Substitutions in a minibinder against an SsgA family regulator

The target is an SsgA family sporulation/cell division regulator from Pseudonocardiaceae.

Target sequence: MTPHRVMVPVWAELLDTSGEVIELAPLKVVVRYRADDPYAVGLDFEVGSDVWVCWLLARDLLAAGLALTPRSENEVGDGDVVIRPDRDLPWRVWIELSSPSGTGCYAFKRDTLAEILATTEALVPRGSESGRIDWDHEIAVLGGEAA

Starting binder sequence: SEPVSRNYGLFYLLRMILREIAKVKDPEERRIAEEDAREVVEILMDYYRRGGVKFSETMRKDIERLLKAGLELAKKLGDEELVELIERFLSE

Structure prediction before any mutation:
């Protein structure tokens, strides 16, 4: 079975609330998925010329966030990743990413992320992820035989 | 490239730390990785108890499979605290 991947560049907007004026700054984000790492979705943020910051999050978390009713005040999260719909714009969803150095809030188009998620689900259906992992190899590595 | 990764699924983190324990040859580095592994297992137990992180049935089974292999590794290394934590988790 050959590994397959999804790699989709999108535009997102970074929210800056640190000053007196709220600003939205566009940035390029690449959404990635690999069939041999089936539980995770990658978000690669272009922070400079050829400088990228990568985040990995659970695909199921992204799915749960996109399933929230548009404009609701609900959210889903796992501590460092929070996903919530925009309260006013039904086509906008926010992903909040927290690290020791700070928190970034990024706006994405809901339908764009939903189409990417559907593409990943066509590649590896939810519930079938385990079949894409080479368990003989994973276990051998833990037993020290592959080292 | 080596992108800076922030917080991803606990399954991936568990895989990474167990691989580090199995791979590292320096006893001091291994001891540190074992301490990190114990912390990861405690976080998993807390999340399962609280229900705050949603795990699919498939992911739960894969976490359990990985922990069963990690249990054997912990026994070989003599890390009794990690053995106890993993055994407690699997008894759920």

All structures and changes in binding described here are computed predictions, not measurements.

1. The first variant of the binder is p.Val4Phe/p.Tyr8Ile/p.Asp62Glu/p.Leu73Ala. Binder Asp62 hydrogen-bonds to target Tyr39 and Ser130 and lies against Trp135, while binder Tyr8 rests on target Leu56. Binder Val4 grazes target Cys54 and Trp55, and binder Leu73 grazes target Leu142. Predicted affinity is severely compromised, so the starting design remains the current lead. No reliable bound arrangement emerges. Lengthening Asp62 may misalign its hydrogen bonds, but any of the four substitutions could contribute.

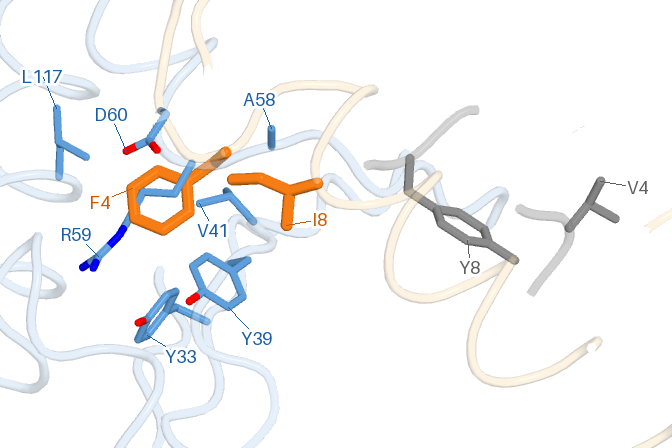
The p.Tyr8Ile and p.Val4Phe substitutions are laid onto the starting pose, with old side chains gray, new ones orange and target residues, including Tyr39, Ala58 and Asp60, blue. In every panel, a dashed line is a polar contact in that particular model; the text goes by what most predictions agree on, which may be fewer bonds.

2. In binder helix 4, p.Leu66Asn replaces a leucine in light contact with target Trp135 and Leu142. Predicted binding trails that of the current lead by a wide margin, and the variant is dropped. It cannot be placed on the target with confidence. A polar amide probably suits this greasy neighborhood poorly, and the leucine may also support the binder's own fold.

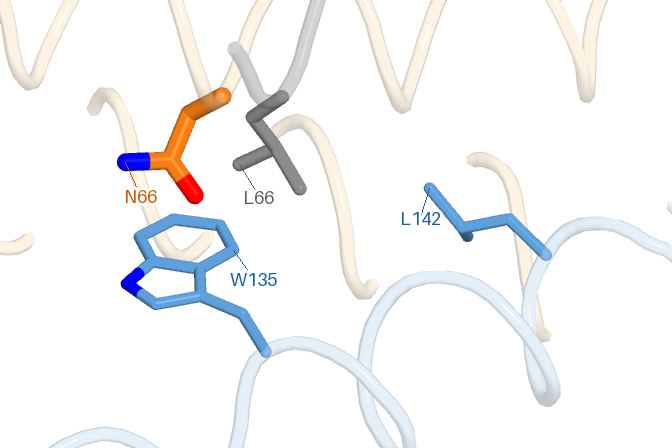
The p.Leu66Asn substitution is laid onto the earlier pose beside target Trp135 and Leu142.

3. Further along helix 4, p.Lys76Glu reverses the charge of a binder residue that just reaches target Gly143. Against the current lead, computed affinity is similar, and the substitution is not kept. The glutamate makes no lasting target contact, which suggests that charge at this edge matters little in this design.

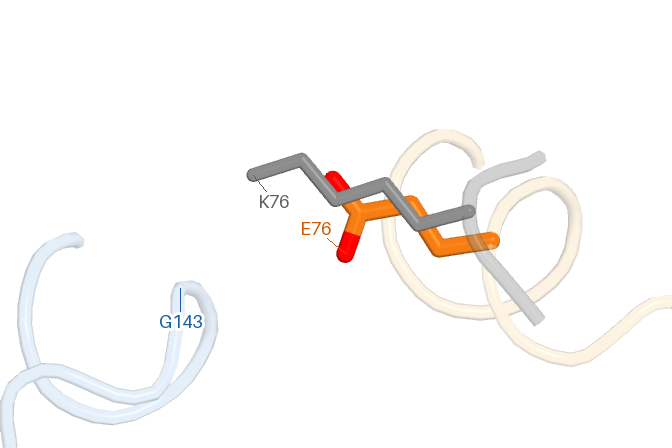
The p.Lys76Glu substitution is shown with target Gly143.

4. With p.Arg65Val, a small branched residue replaces a helix 4 arginine that leans on target Trp135. The variant is expected to leave the binder about as able to bind the target, and the current lead stays. Valine also lies against Trp135, so a positive charge seems unnecessary for that contact.

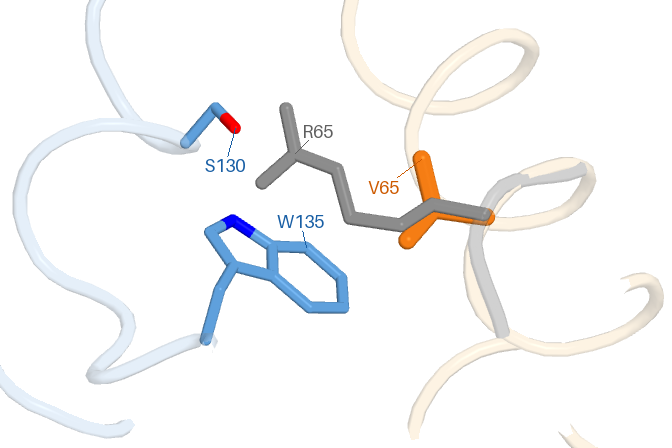
The p.Arg65Val substitution is shown near target Ser130 and Trp135.

5. Next is p.Ala22Arg/p.Asp62Asn/p.Leu66Lys/p.Lys76Thr. Binder Ala22, in helix 2, sits against target Leu142, and binder Asp62 hydrogen-bonds to target Tyr39 and Ser130. Binder Leu66 brushes target Trp135 and Leu142, as binder Lys76 does target Gly143. In the predictions, this combination appears to compromise binding badly, and it is discarded. There is no dependable complex to inspect. Long, charged side chains at positions 22 and 66 plausibly disturb the hydrophobic patch, though losing the aspartate's charge could also matter.

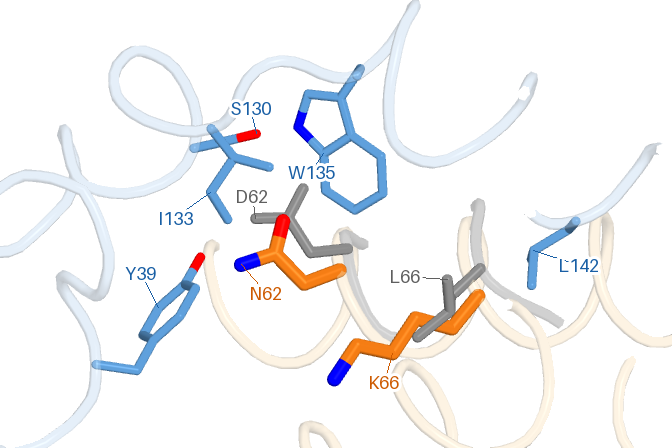
The p.Asp62Asn and p.Leu66Lys substitutions are laid onto the earlier pose near target Tyr39, Ser130, Trp135 and Leu142.

6. Early in binder helix 4, p.Met59Tyr replaces a methionine resting on target Tyr39. Predicted affinity is improved, and this variant becomes the current lead. Binder Tyr59 keeps the same partner, and a backbone hydrogen bond appears between binder Arg6 and target Asp80. A rigid aromatic ring may fit against target Tyr39 better than a flexible methionine does.

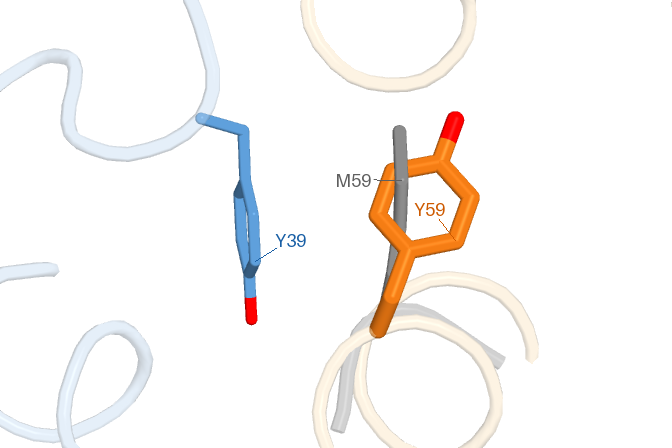
The p.Met59Tyr substitution is shown against target Tyr39.

7. In p.Glu2Val/p.Gly9Ala/p.Thr58Ser/p.Tyr59Met, the outgoing binder Thr58 and Tyr59 touch target Gly127 and Tyr39, respectively. Binder Glu2 has no regular partner, and binder Gly9 skims target Leu56 and Leu57. Modelled binding falls behind that of the current lead, which is retained. Binder Val2 now lies along target Cys54, Trp55 and Leu56, and binder Ser58 and the Met59 backbone hydrogen-bond to target Tyr39, while binder Arg15 loses its packing against target Glu138. Giving up the ring at position 59 may outweigh the new contacts, although that substitution is not isolated here.

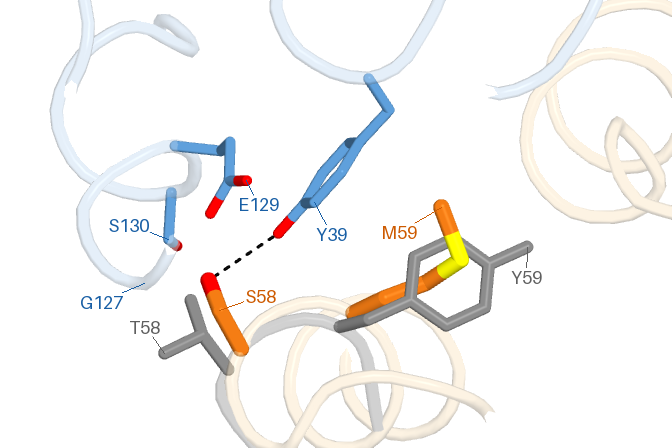
The p.Thr58Ser and p.Tyr59Met substitutions are shown with target Tyr39, Gly127, Glu129 and Ser130.

8. Now take p.Arg15His/p.Val53Leu/p.Tyr59Val/p.Leu66Tyr. Binder Arg15 forms a salt bridge with target Glu138, and the binder's loop residue Val53 grazes target Gly77 and Asp78. Binder Tyr59 and Leu66 rest on target Tyr39 and Trp135, respectively. Relative to the current lead, predicted affinity is far lower, and nothing is carried forward. No trustworthy pose is found. Histidine is shorter than arginine and mostly neutral, so it probably cannot keep the salt bridge, but the reshaped side chains at 59 and 66 are also suspects.

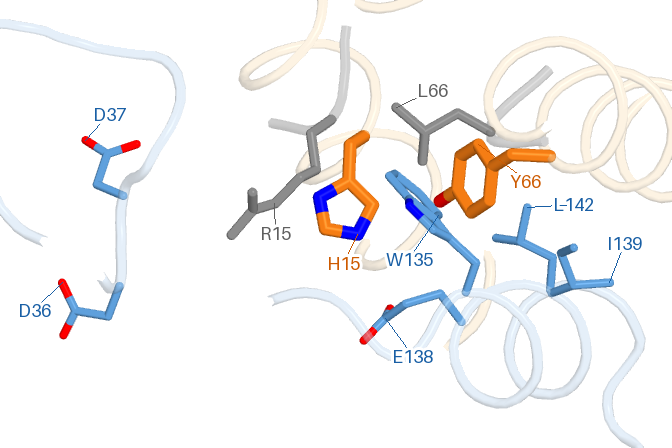
The p.Leu66Tyr and p.Arg15His substitutions are shown with target Asp37, Trp135, Glu138 and Leu142.

9. On its own, p.Gly9Arg adds a long side chain to a binder loop position that only skims target Leu56 and Leu57. The variant is expected to leave the binder less able to bind the target, and is set aside. Binder Arg9 settles against target Leu56, but binder Tyr12 loses its contact with target Asp37. The loop may need glycine's small size or backbone freedom to seat its neighbors.

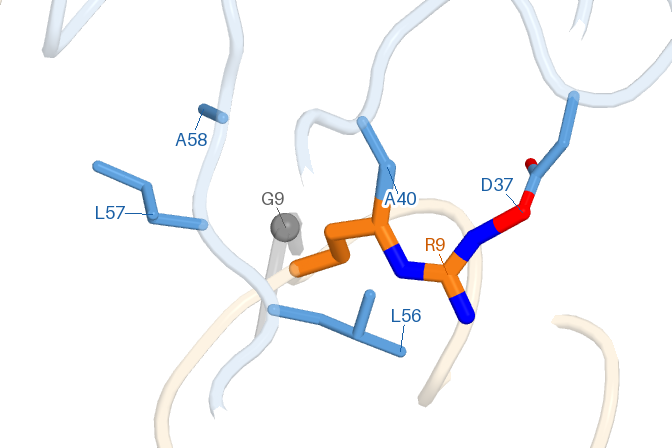
The p.Gly9Arg substitution is shown near target Asp37, Leu56 and Leu57.

10. The substitution p.Arg65Met revisits the binder arginine lying on target Trp135. As modelled, it appears to compromise binding severely, and the current lead is unchanged. No credible bound pose remains. The contacts do not explain this: methionine normally suits an aromatic neighbor, and valine is tolerated here in the starting design, so lost charge alone is an unconvincing reason.

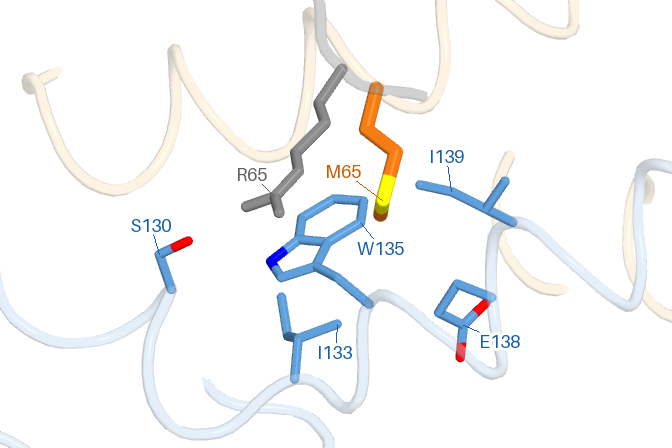
The p.Arg65Met substitution is laid onto the earlier pose near target Ile133, Trp135 and Glu138.

11. In p.Asn7Lys/p.Phe55Tyr/p.Tyr59Met/p.Ala69Val, the outgoing binder Asn7 touches target Trp55 and pairs backbone to backbone with target Leu57. Binder Phe55 has no stable partner, binder Tyr59 rests on target Tyr39, and binder Ala69 just reaches target Ile139 and Leu142. Predicted affinity is heavily compromised, and the variant is dropped. Its placement is too uncertain to assign contacts. Removing Tyr59 probably contributes, but the share of each substitution is unknown.

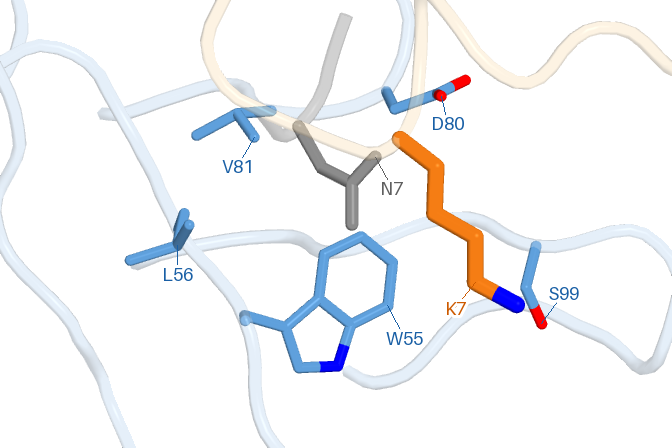
The p.Asn7Lys substitution is laid onto the earlier pose near target Trp55, Leu56 and Asp80.

12. The next set is p.Ser5Ala/p.Gly9Arg/p.Glu57Asp/p.Tyr59Met. Binder Ser5 hydrogen-bonds to target Asp80, binder Gly9 brushes target Leu56 and Leu57, binder Glu57 has no consistent contact, and binder Tyr59 meets target Tyr39. Computed binding trails that of the current lead, which stays. Binder Ala5 makes a backbone hydrogen bond with target Leu56, and binder Arg9 forms a salt bridge with target Asp80. However, binder Phe11 and Leu18 come away from target Trp135 and Leu142, respectively. The gains near the binder's N terminus apparently cannot make up for lost hydrophobic packing and the missing tyrosine.

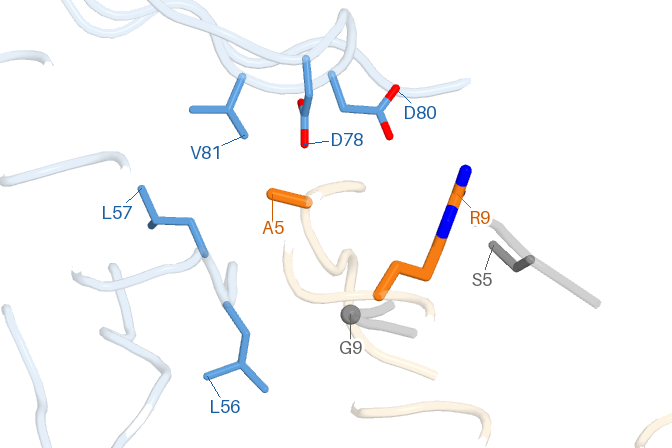
The p.Ser5Ala and p.Gly9Arg substitutions are shown near target Leu56, Leu57 and Asp80, with the old binder laid onto the new pose.

13. In binder helix 2, p.Leu18Ala trims a side chain nestled against target Leu142. Compared with the current lead, predicted affinity is much lower, so leucine is kept. Alanine still reaches Leu142, but the binder shifts: its Arg19 leaves target Val141, while its Glu2 gains a salt bridge to target Arg32 and contacts with target Cys54 and Leu56. Leucine's bulk probably both buries hydrophobic surface and holds the helix in position.

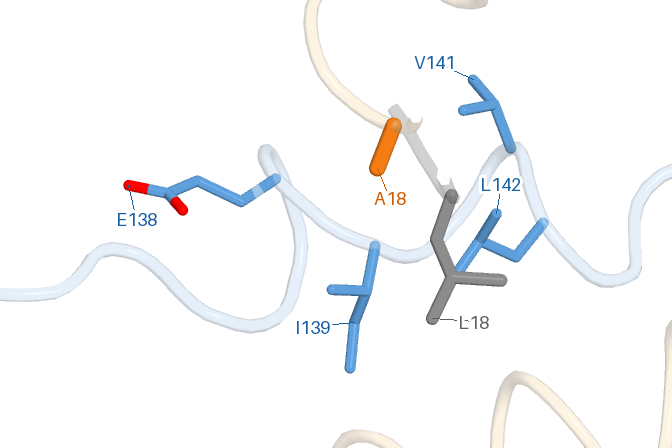
The p.Leu18Ala substitution is shown near target Val141 and Leu142, with the old binder laid onto the new pose.

14. In binder helix 4, p.Ala69Tyr enlarges a residue in glancing contact with target Ile139 and Leu142. The variant is predicted to leave the binder less able to bind the target, and is not adopted. The tyrosine presses against both residues. Elsewhere, binder Asn7 gains contacts with target Leu56, and binder Arg6 loses its hydrogen bond to target Asp80. The ring may be too large for this gap, nudging the rest of the interface.

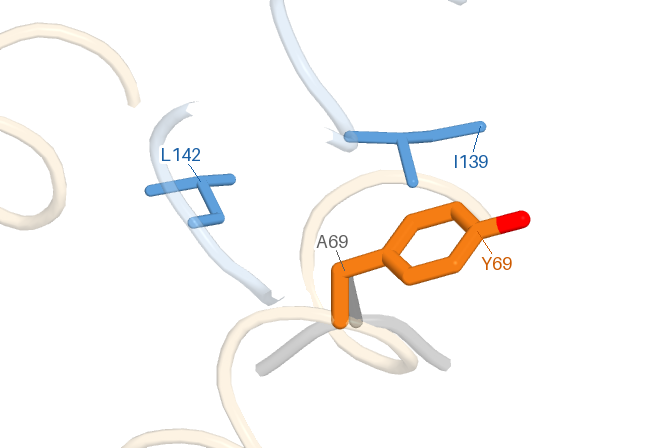
The p.Ala69Tyr substitution is shown with target Ile139 and Leu142.

15. In p.Glu2Pro/p.Pro3Arg/p.Tyr12His/p.Thr58Ser, the outgoing binder Glu2 and Pro3 have no lasting target contact. Binder Tyr12, in helix 2, lies on target Asp37 and Leu56, and binder Thr58 on target Gly127. In the predictions, the combination appears to boost binding, and it becomes the current lead. Binder His12 and Ser58 keep those contacts and add hydrogen bonds, the histidine to target Asp37 and the serine to target Tyr39 and Glu129. Binder Pro2 and Arg3 stay unengaged. Binder Gly9 gains a backbone pairing with target Leu56, while the bond from binder Arg6 to target Asp80 is lost and so seems dispensable. The new hydrogen bonds are a plausible cause, but no single substitution can be credited, and Ser58 also occurs in the less favorable variant 7.

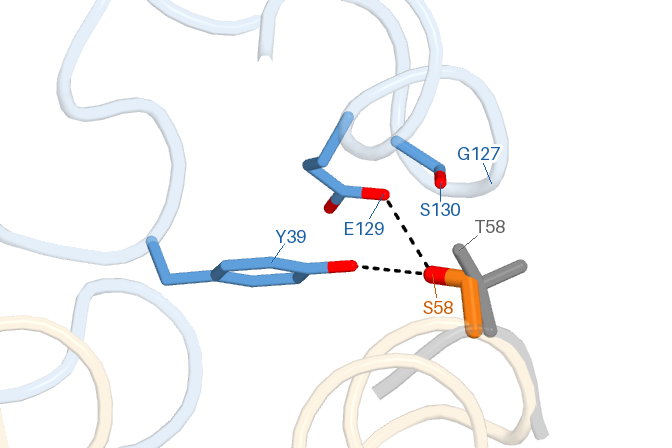
The p.Thr58Ser substitution is shown with target Tyr39, Gly127, Glu129 and Ser130.

16. Consider p.Asn7His/p.Lys23Met/p.Leu73Lys/p.Lys76Glu. Binder Asn7 and Leu73 graze target Leu56 and Leu142, respectively, binder Lys23 has no regular partner, and binder Lys76 now hydrogen-bonds to the backbone of target Gly143. Predicted affinity is severely compromised, and the current lead stands. Binder Met23 picks up target Val141, but binder His7 and Glu76 hold no contact, and binder Ser58 loses its bond to target Glu129. Binder Lys73 puts a charge beside target Leu142, which may be costly. Losing Lys76 could also matter more than in variant 3, where it has no hydrogen bond to lose.

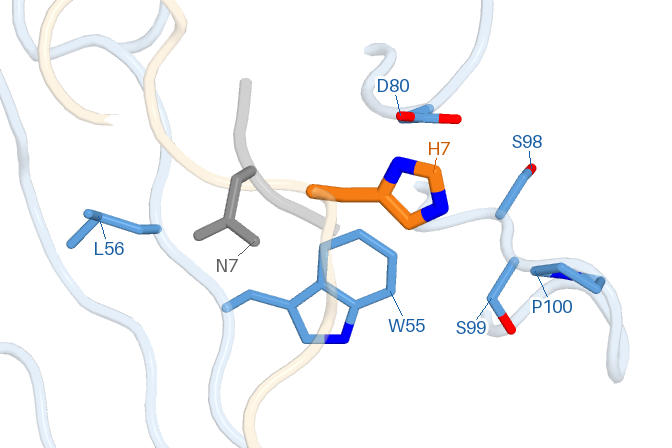
The p.Asn7His substitution is shown near target Trp55, Leu56 and Asp80.

The best design overall is variant 15, which carries p.Glu2Pro/p.Pro3Arg/p.Tyr12His/p.Thr58Ser/p.Met59Tyr relative to the start. Its predicted binding is far better than the starting design's, and its interface is modelled with confidence.

Final binder sequence: SPRVSRNYGLFHLLRMILREIAKVKDPEERRIAEEDAREVVEILMDYYRRGGVKFSESYRKDIERLLKAGLELAKKLGDEELVELIERFLSE

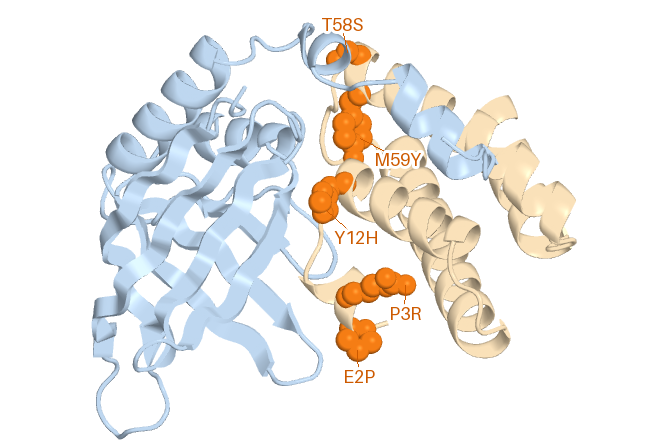
The whole final complex is shown with the target pale blue, the binder pale orange and the side chains that differ from the start as orange spheres.

The predictions favor a binder that covers the target's hydrophobic surface around Trp135 and Leu142 with well-sized nonpolar side chains. Binder Phe11, Leu18, Ala22 and Leu66 do this, and single substitutions support both leucines. Binder Arg15 and Arg19 flank the patch with salt bridges to target Glu138. Around target Tyr39, the favored binder residues are an aromatic Tyr59 and the short hydrogen-bonding Ser58 and Asp62, though only the tyrosine is tested alone. Along target Leu56 to Ala58, the best design pairs backbones through binder Arg6, Tyr8 and Gly9, with binder His12 nearby hydrogen-bonding to target Asp37.

On the binder, the predictions disfavor shrinking Leu18, making Leu66 polar, putting bulky residues at Gly9 or Ala69, and returning Tyr59 to methionine. Position 65 calls for caution, since valine is tolerated in one background and methionine is not in another. Extra contacts near the binder's N terminus bring no predicted gain in the variants where helix 2 loses packing against the target.